# Designing a minibinder against a CoA-binding domain

The target is a CoA-binding domain-containing protein from Desulfobotulus, possibly one domain of a longer chain. Its site spans helices, strands and loops, mixing hydrophobic side chains with many charged ones.

Target sequence: MGKGRILKSDGDIQLALKNAKTIAVLGMSPKEERDSNRVGKYMMAAGYDLIPVNPAKGEILGLAVQEKIEDLEPGSVDILDVFRKSEDVAGHVDGAIALKPKLVWMQLGVENMEAAERLMEAGIDVIMDKCIKVEHARLVV

Starting binder, 79 residues: EEYRSGYEERRKEVLEILKERLRKGDKEAIRILKRKAKKRGVDVSDKDIEEFVEDEKFEDILSDAGAEYYHQYLREEEQ

Predicted structure:
Amino acid sequence: MGKGRILKSDGDIQLALKNAKTIAVLGMSPKEERDSNRVGKYMMAAGYDLIPVNPAKGEILGLAVQEKIEDLEPGSVDILDVFRKSEDVAGHVDGAIALKPKLVWMQLGVENMEAAERLMEAGIDVIMDKCIKVEHARLVV
Amino acid sequence: EEYRSGYEERRKEVLEILKERLRKGDKEAIRILKRKAKKRGVDVSDKDIEEFVEDEKFEDILSDAGAEYYHQYLREEEQ
């Protein structure tokens, strides 16, 4: 099993976005004015199947909210999209490794090299400090 | 209870940097802005830029352009 990589090239990022179907959004807010909600709404409109992950109960954009990534079926998620503080990402790494996404995407303003190294050692690709909406609009649309 | 992230703060930072570069006539900032605006049906001439950057209805276009400008020209400079 080879190590994952930090994806930096337009080609690698484009391919990851075009091959993905299911995106789990860790830290997705039910509030429409929050960036995590607005970005999630864009990705849903672009055709991705979203799984909102948030400690709160209920629905976001008509989708059932999951309390934590550990509740998700391993292998069911292509991209784990992370709206967390950079210093809080480490607490999710064990759960992310168990989930086995192809890619962990740390959003714009979210960057943790220690977490990225642990994810890569487990064979998971990583993107940091990039907005998934902006990259999708640039590279796929 | 809601998780919080650094996304909103970084988005505001790159928006303000983009506005500054647009006001100074940065050619790459202008190119990115015009491309993203055009994809959304907004035509921006060079004469309109200063008025455009102050109009809050275009903030989403500006912040997306700022994020792209940041990745292409500012992130690499910091490394």

All structures and binding effects here are computed estimates, and none has been tested in the laboratory. Each step makes substitutions in the template, the best binder so far, and is compared with it.

## Step 1

Problem: What does Y3W+Y70D do, changing tyrosines in the binder's opening loop and helix 4?

Solution: Predicted affinity is much lower. In the template, Y3 rests against target L26, G27, P55 and R84, while Y70 touches target L108 and hydrogen-bonds to D129. The variant cannot be placed reliably. Tryptophan may be too bulky, or aspartate may repel target D129, but the pair does not separate these possibilities.

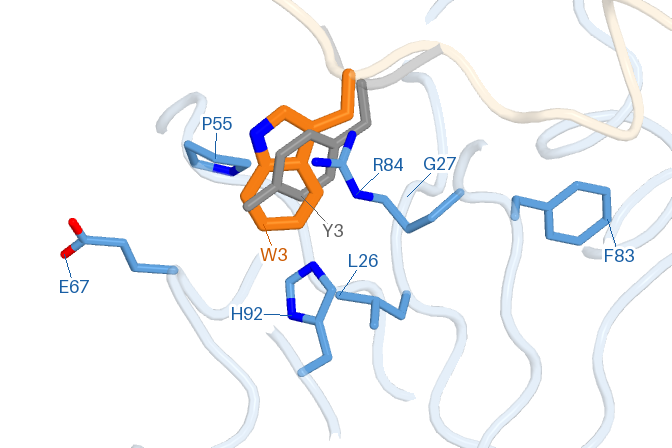
Y3W near target L26, G27, P55 and R84, with the old side chain gray, the new one orange and target residues blue. Throughout, dashed lines are the polar contacts of just the one model drawn; the text follows the consensus of the predictions, so the two can differ.

## Step 2

Problem: How does Y7Q+K39I, in helices 1 and 2, affect the design?

Solution: It is predicted to weaken binding greatly. Binder Y7 nestles among target D35, F83, Q107, L108 and C131, whereas K39 only grazes target A137 and V141. The variant has no dependable bound structure. Losing the ring from partly hydrophobic surroundings is the likelier cause, though it is not isolated.

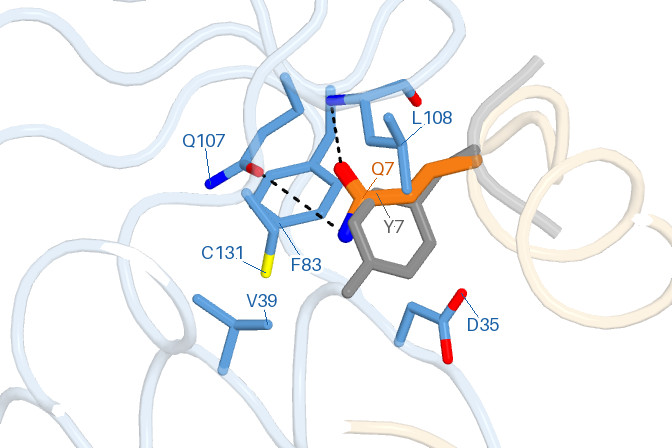
Y7Q with target D35, F83, Q107, L108 and C131.

## Step 3

Problem: What follows from A67N in helix 4?

Solution: Predicted affinity is far lower. Both side chains touch target V134, and binder H71 even gains contact with target D129, so the contacts do not explain the drop. Asparagine is larger, more polar and less helix-friendly than alanine, and may fit poorly against valine.

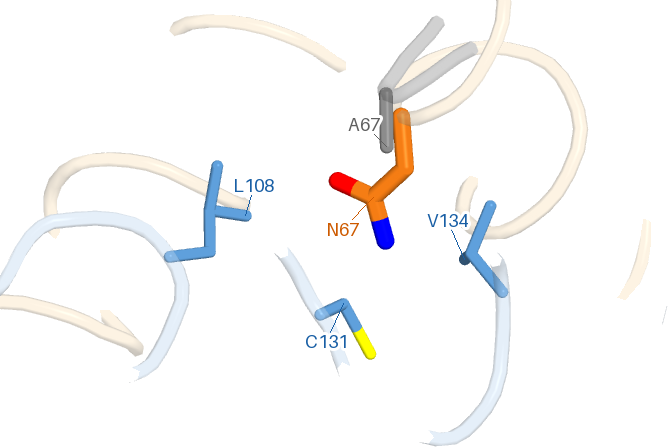
A67N beside target L108, C131 and V134.

## Step 4

Problem: What is the effect of R75K in the binder's tail?

Solution: Predicted affinity is about the same, and the template stays. Lysine preserves the salt bridges to target E111 and D129, although binder Y70 no longer leans on D129. Either positive side chain appears to suit this acidic patch.

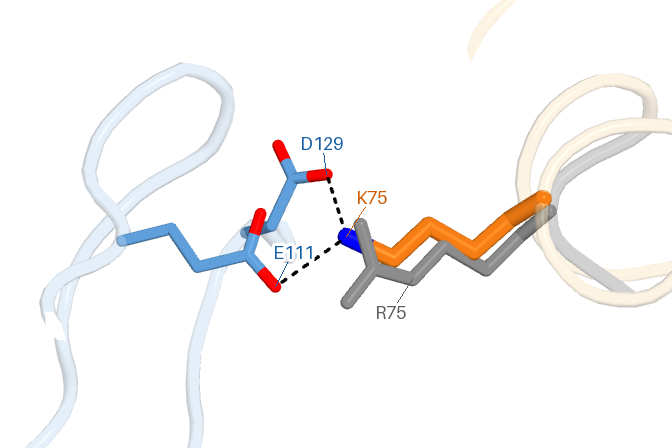
R75K with target E111 and D129.

## Step 5

Problem: How does E1Y+E68D, at the N-terminus and in helix 4, fare?

Solution: The pair is predicted to weaken binding sharply. Binder E1 only brushes target P55, and E68 lies against target R138; the variant's placement is uncertain. Shorter aspartate might miss R138, or tyrosine might disturb the opening loop, but neither can be singled out.

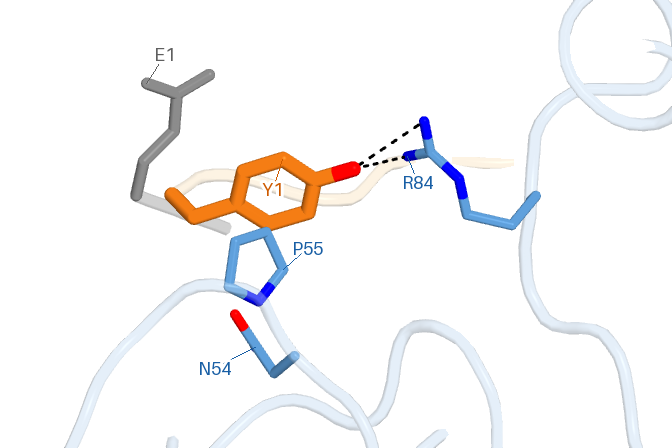
E1Y near target N54, P55 and R84.

## Step 6

Problem: What does R10K do in helix 1?

Solution: Predicted affinity is higher, and this design becomes the template. Lysine stays against target L108 and G109 but lacks arginine's salt bridge to target D129, which binder R75 now lies against more closely. Perhaps the slimmer side chain eases crowding there; the contacts alone do not establish why.

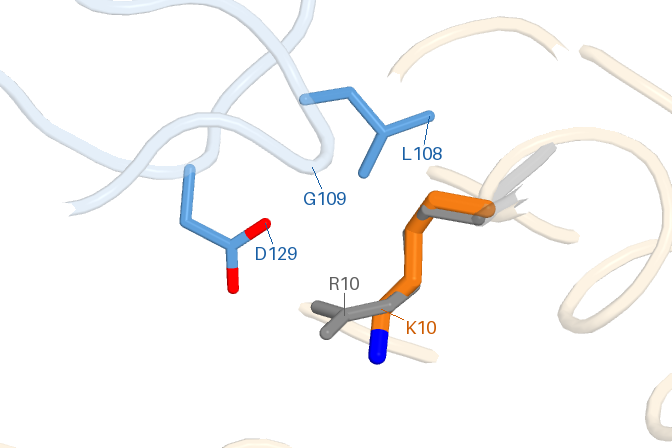
R10K with target L108, G109 and D129.

## Step 7

Problem: What happens with R4Y in the opening loop?

Solution: Predicted affinity is essentially unchanged, so R4 stays. Tyrosine replaces a like-charge encounter with target R34 by packing, and keeps the backbone hydrogen bond to target K85. Binder E8 gains a hydrogen bond to target D35's backbone while R11 loses its salt bridge to D35, so the changes may cancel.

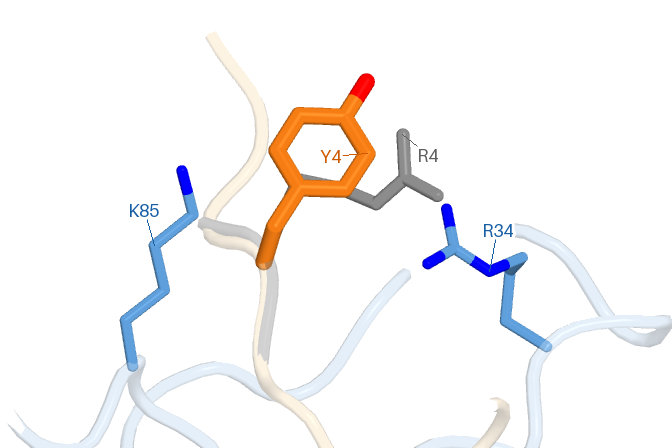
R4Y beside target R34 and K85.

## Step 8

Problem: How does the tail respond to R75K+E78L?

Solution: Predicted affinity holds level, and neither substitution is kept. Binder K75 again forms salt bridges with target E111 and D129. Position 78 makes no lasting contact as glutamate or leucine, so the added hydrophobic group apparently finds no partner.

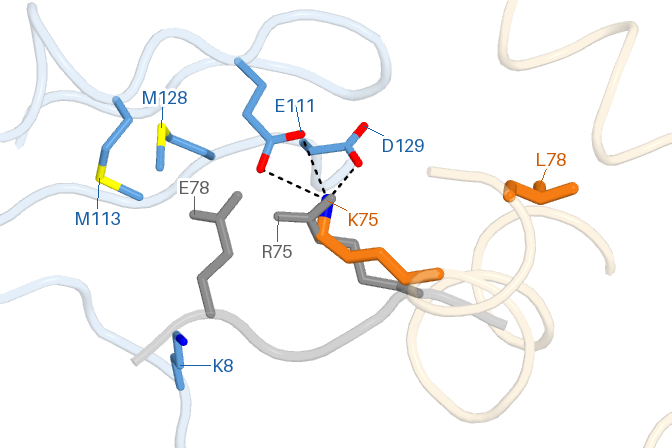
R75K+E78L with target K8, E111, M113, M128 and D129.

## Step 9

Problem: What comes of K36L+Y70K, in helices 2 and 4?

Solution: This combination is predicted to weaken binding. Binder K70 forms a salt bridge with target D129 but gives up tyrosine's packing against L108 and D129. L36 loses lysine's faint touch on target V134. Charge pairing may be a poor replacement for the ring, although K36L could contribute.

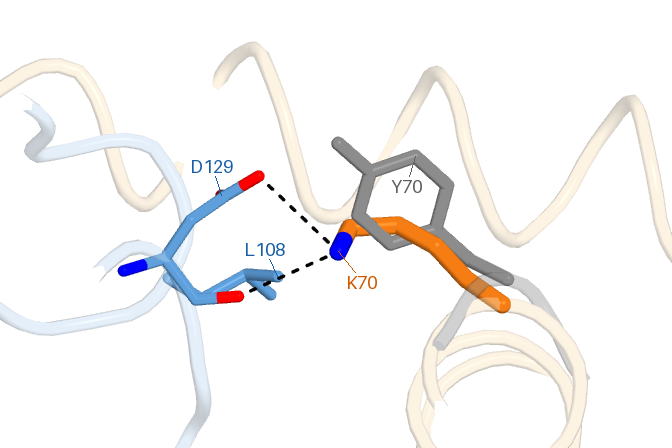
Y70K with target L108 and D129.

## Step 10

Problem: Where does R11N+R40W, in helices 1 and 2, leave the design?

Solution: Predicted affinity is lower. Binder N11 touches target L108 but loses the salt bridge to D35, and W40 has no stable contact. Binder D60 also loses its bridge to target R38, and D64 its contact with V134. These losses seem to outweigh removing the old arginines' like-charge encounters with target R38 and K133.

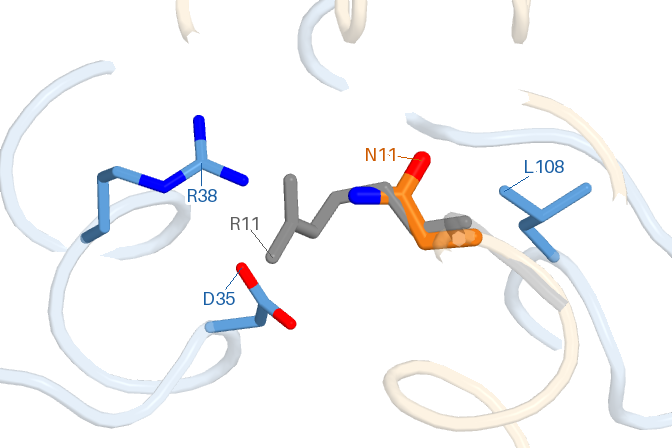
R11N among target D35, R38 and L108.

## Step 11

Problem: What does Y70F, which removes only a hydroxyl, do in helix 4?

Solution: It is predicted to weaken binding. Phenylalanine loses the hydrogen bond to target D129 and the packing against L108, despite new links to D129 from binder K10 and H71. The hydroxyl probably holds the ring in place, consistent with the lower predictions for designs carrying D70 or K70.

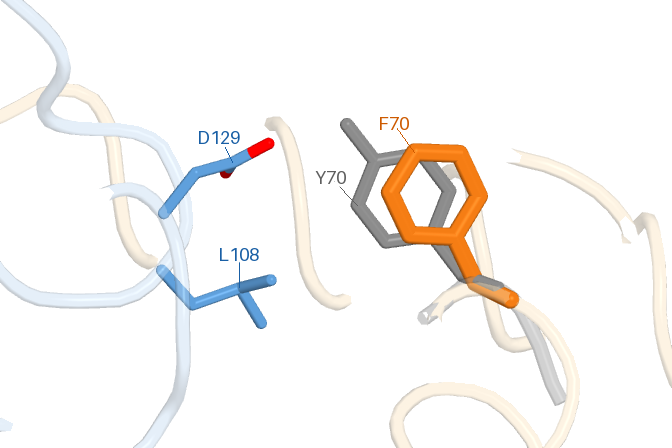
Y70F next to target L108 and D129.

## Step 12

Problem: What results from E2D in the opening loop?

Solution: Predicted affinity hardly moves, and E2 stays. The shorter aspartate loses the salt bridges to target K31 and R34, and binder Y3 loses contact with target L26. Such bridges near a chain end may be too exposed and mobile to contribute much.

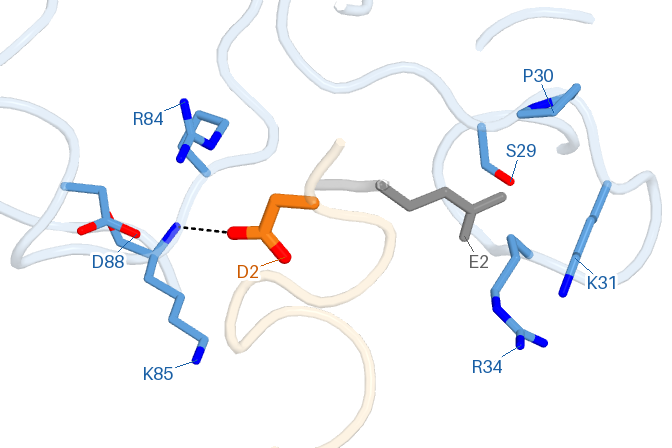
E2D near target S29, K31 and R34.

## Step 13

Problem: How does D64R+E77P, in helix 4 and the tail, compare?

Solution: Predicted affinity is much lower. Binder D64 pairs with target K133 and touches V134, whereas R64 sets a positive charge beside K133. Binder D60's bridge to target R38 also disappears. E77 only skims target K8 and P77 makes no lasting contact, so the charge reversal is the likelier cause, without being isolated.

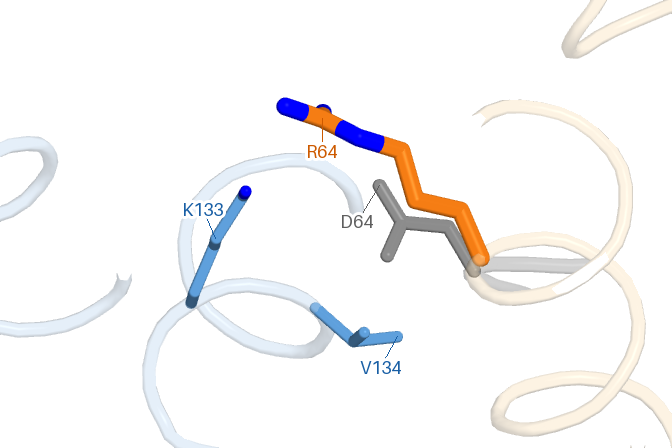
D64R with target K133 and V134.

## Step 14

Problem: What does reversing the charge with R4D do?

Solution: Predicted affinity is similar, and the template stands. Aspartate removes the like-charge encounter with target R34 and touches target K85, but the backbone hydrogen bond is lost. With arginine, tyrosine and aspartate all comparable, position 4 looks permissive.

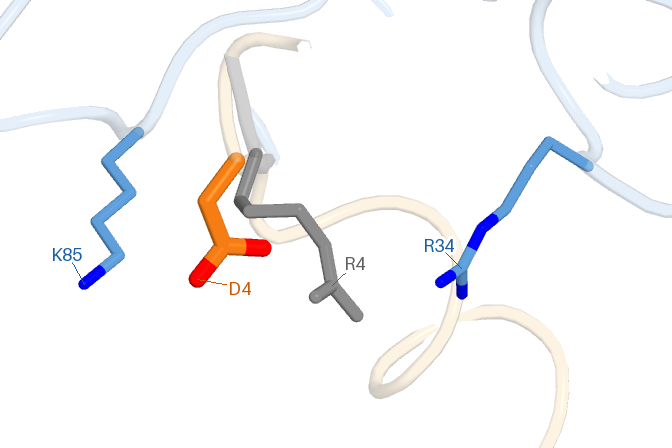
R4D beside target R34 and K85.

## Step 15

Problem: What is the outcome of H71E in helix 4?

Solution: Predicted affinity is lower. Glutamate keeps histidine's contact with target K130 and adds a salt bridge to it. However, binder R75 loses its bridge to target E111 and sits near the like-charged K130, while gaining a hydrogen bond to D129's backbone. This rearrangement may cost more than the new bridge provides.

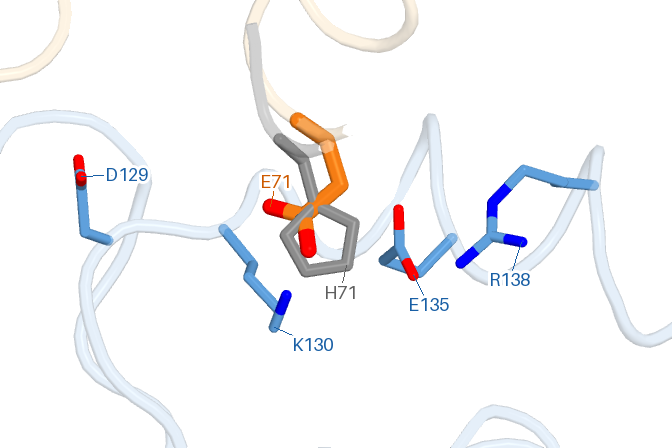
H71E with target D129, K130, E135 and R138.

## Step 16

Problem: How does G66A+H71N change helix 4?

Solution: The pair is predicted to strengthen binding, and both substitutions enter the template. Binder N71 trades histidine's contact with target K130 for a hydrogen bond to D129's backbone. Position 66 stays clear of the target, but alanine generally stabilizes helices better than glycine. Either or both could explain the gain.

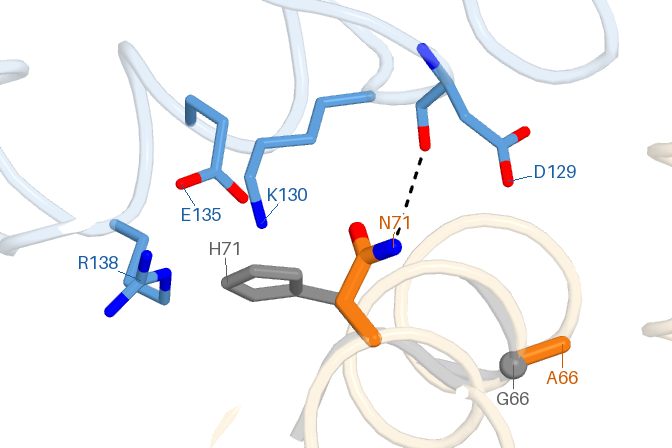
G66A+H71N with target D129, K130, E135 and R138.

## Step 17

Problem: What does V14I+R75K do, in helix 1 and the tail?

Solution: Predicted affinity is about equal, so the template is retained. Binder I14 newly reaches target L108. K75 bridges to target D129 and hydrogen-bonds to its backbone, but loses E111 and approaches K130. Binder N71 shifts its hydrogen bond from target D129 to K130, and K39 loses its bond to target A137's backbone. Gains and losses appear to balance.

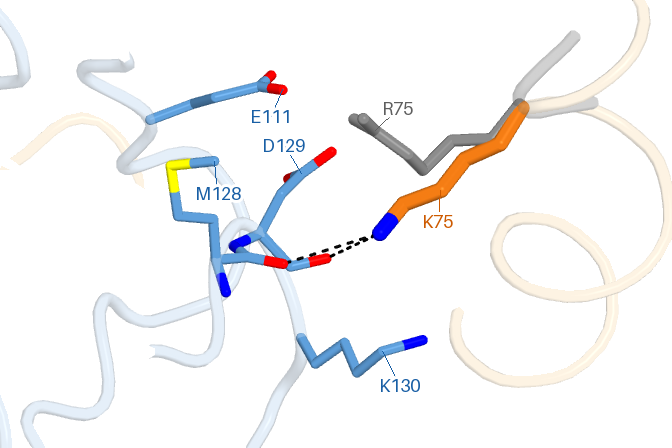
R75K with target E111, M128, D129 and K130.

## The resulting design

The best design carries R10K+G66A+H71N. Its predicted affinity is much higher than the starting binder's, and its interface is modeled with confidence.

Final sequence: EEYRSGYEEKRKEVLEILKERLRKGDKEAIRILKRKAKKRGVDVSDKDIEEFVEDEKFEDILSDAAAEYYNQYLREEEQ

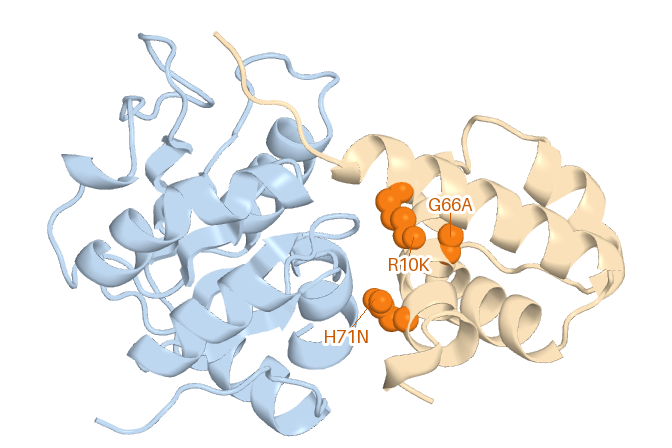
The whole final complex, with the target pale blue, the binder pale orange and side chains that differ from the start as orange spheres.

## What this target wants

The predictions favor tyrosines at three binder positions: Y3 against target L26, G27 and P55; Y7 among target F83, L108 and C131; and Y70 against target L108, with its hydroxyl bonded to D129. Only Y70 is tested alone, so the case for the other two rests on contacts and paired substitutions.

Around these, they favor lysine over arginine at binder position 10, small A67 against target V134, and A66 together with neutral N71. The modeled charges are complementary: binder R11 meets target D35, binder D60 and D64 meet target R38 and K133, and either arginine or lysine at 75 serves the acidic patch at target D129. Binder positions 2, 4 and 78 tolerate the changes tried.

The predictions argue against removing Y70's hydroxyl, placing asparagine at 67 or glutamate at 71, and probably against a positive charge at 64. An extra salt bridge does not by itself raise predicted affinity, so judge each substitution by what it displaces as well as what it adds.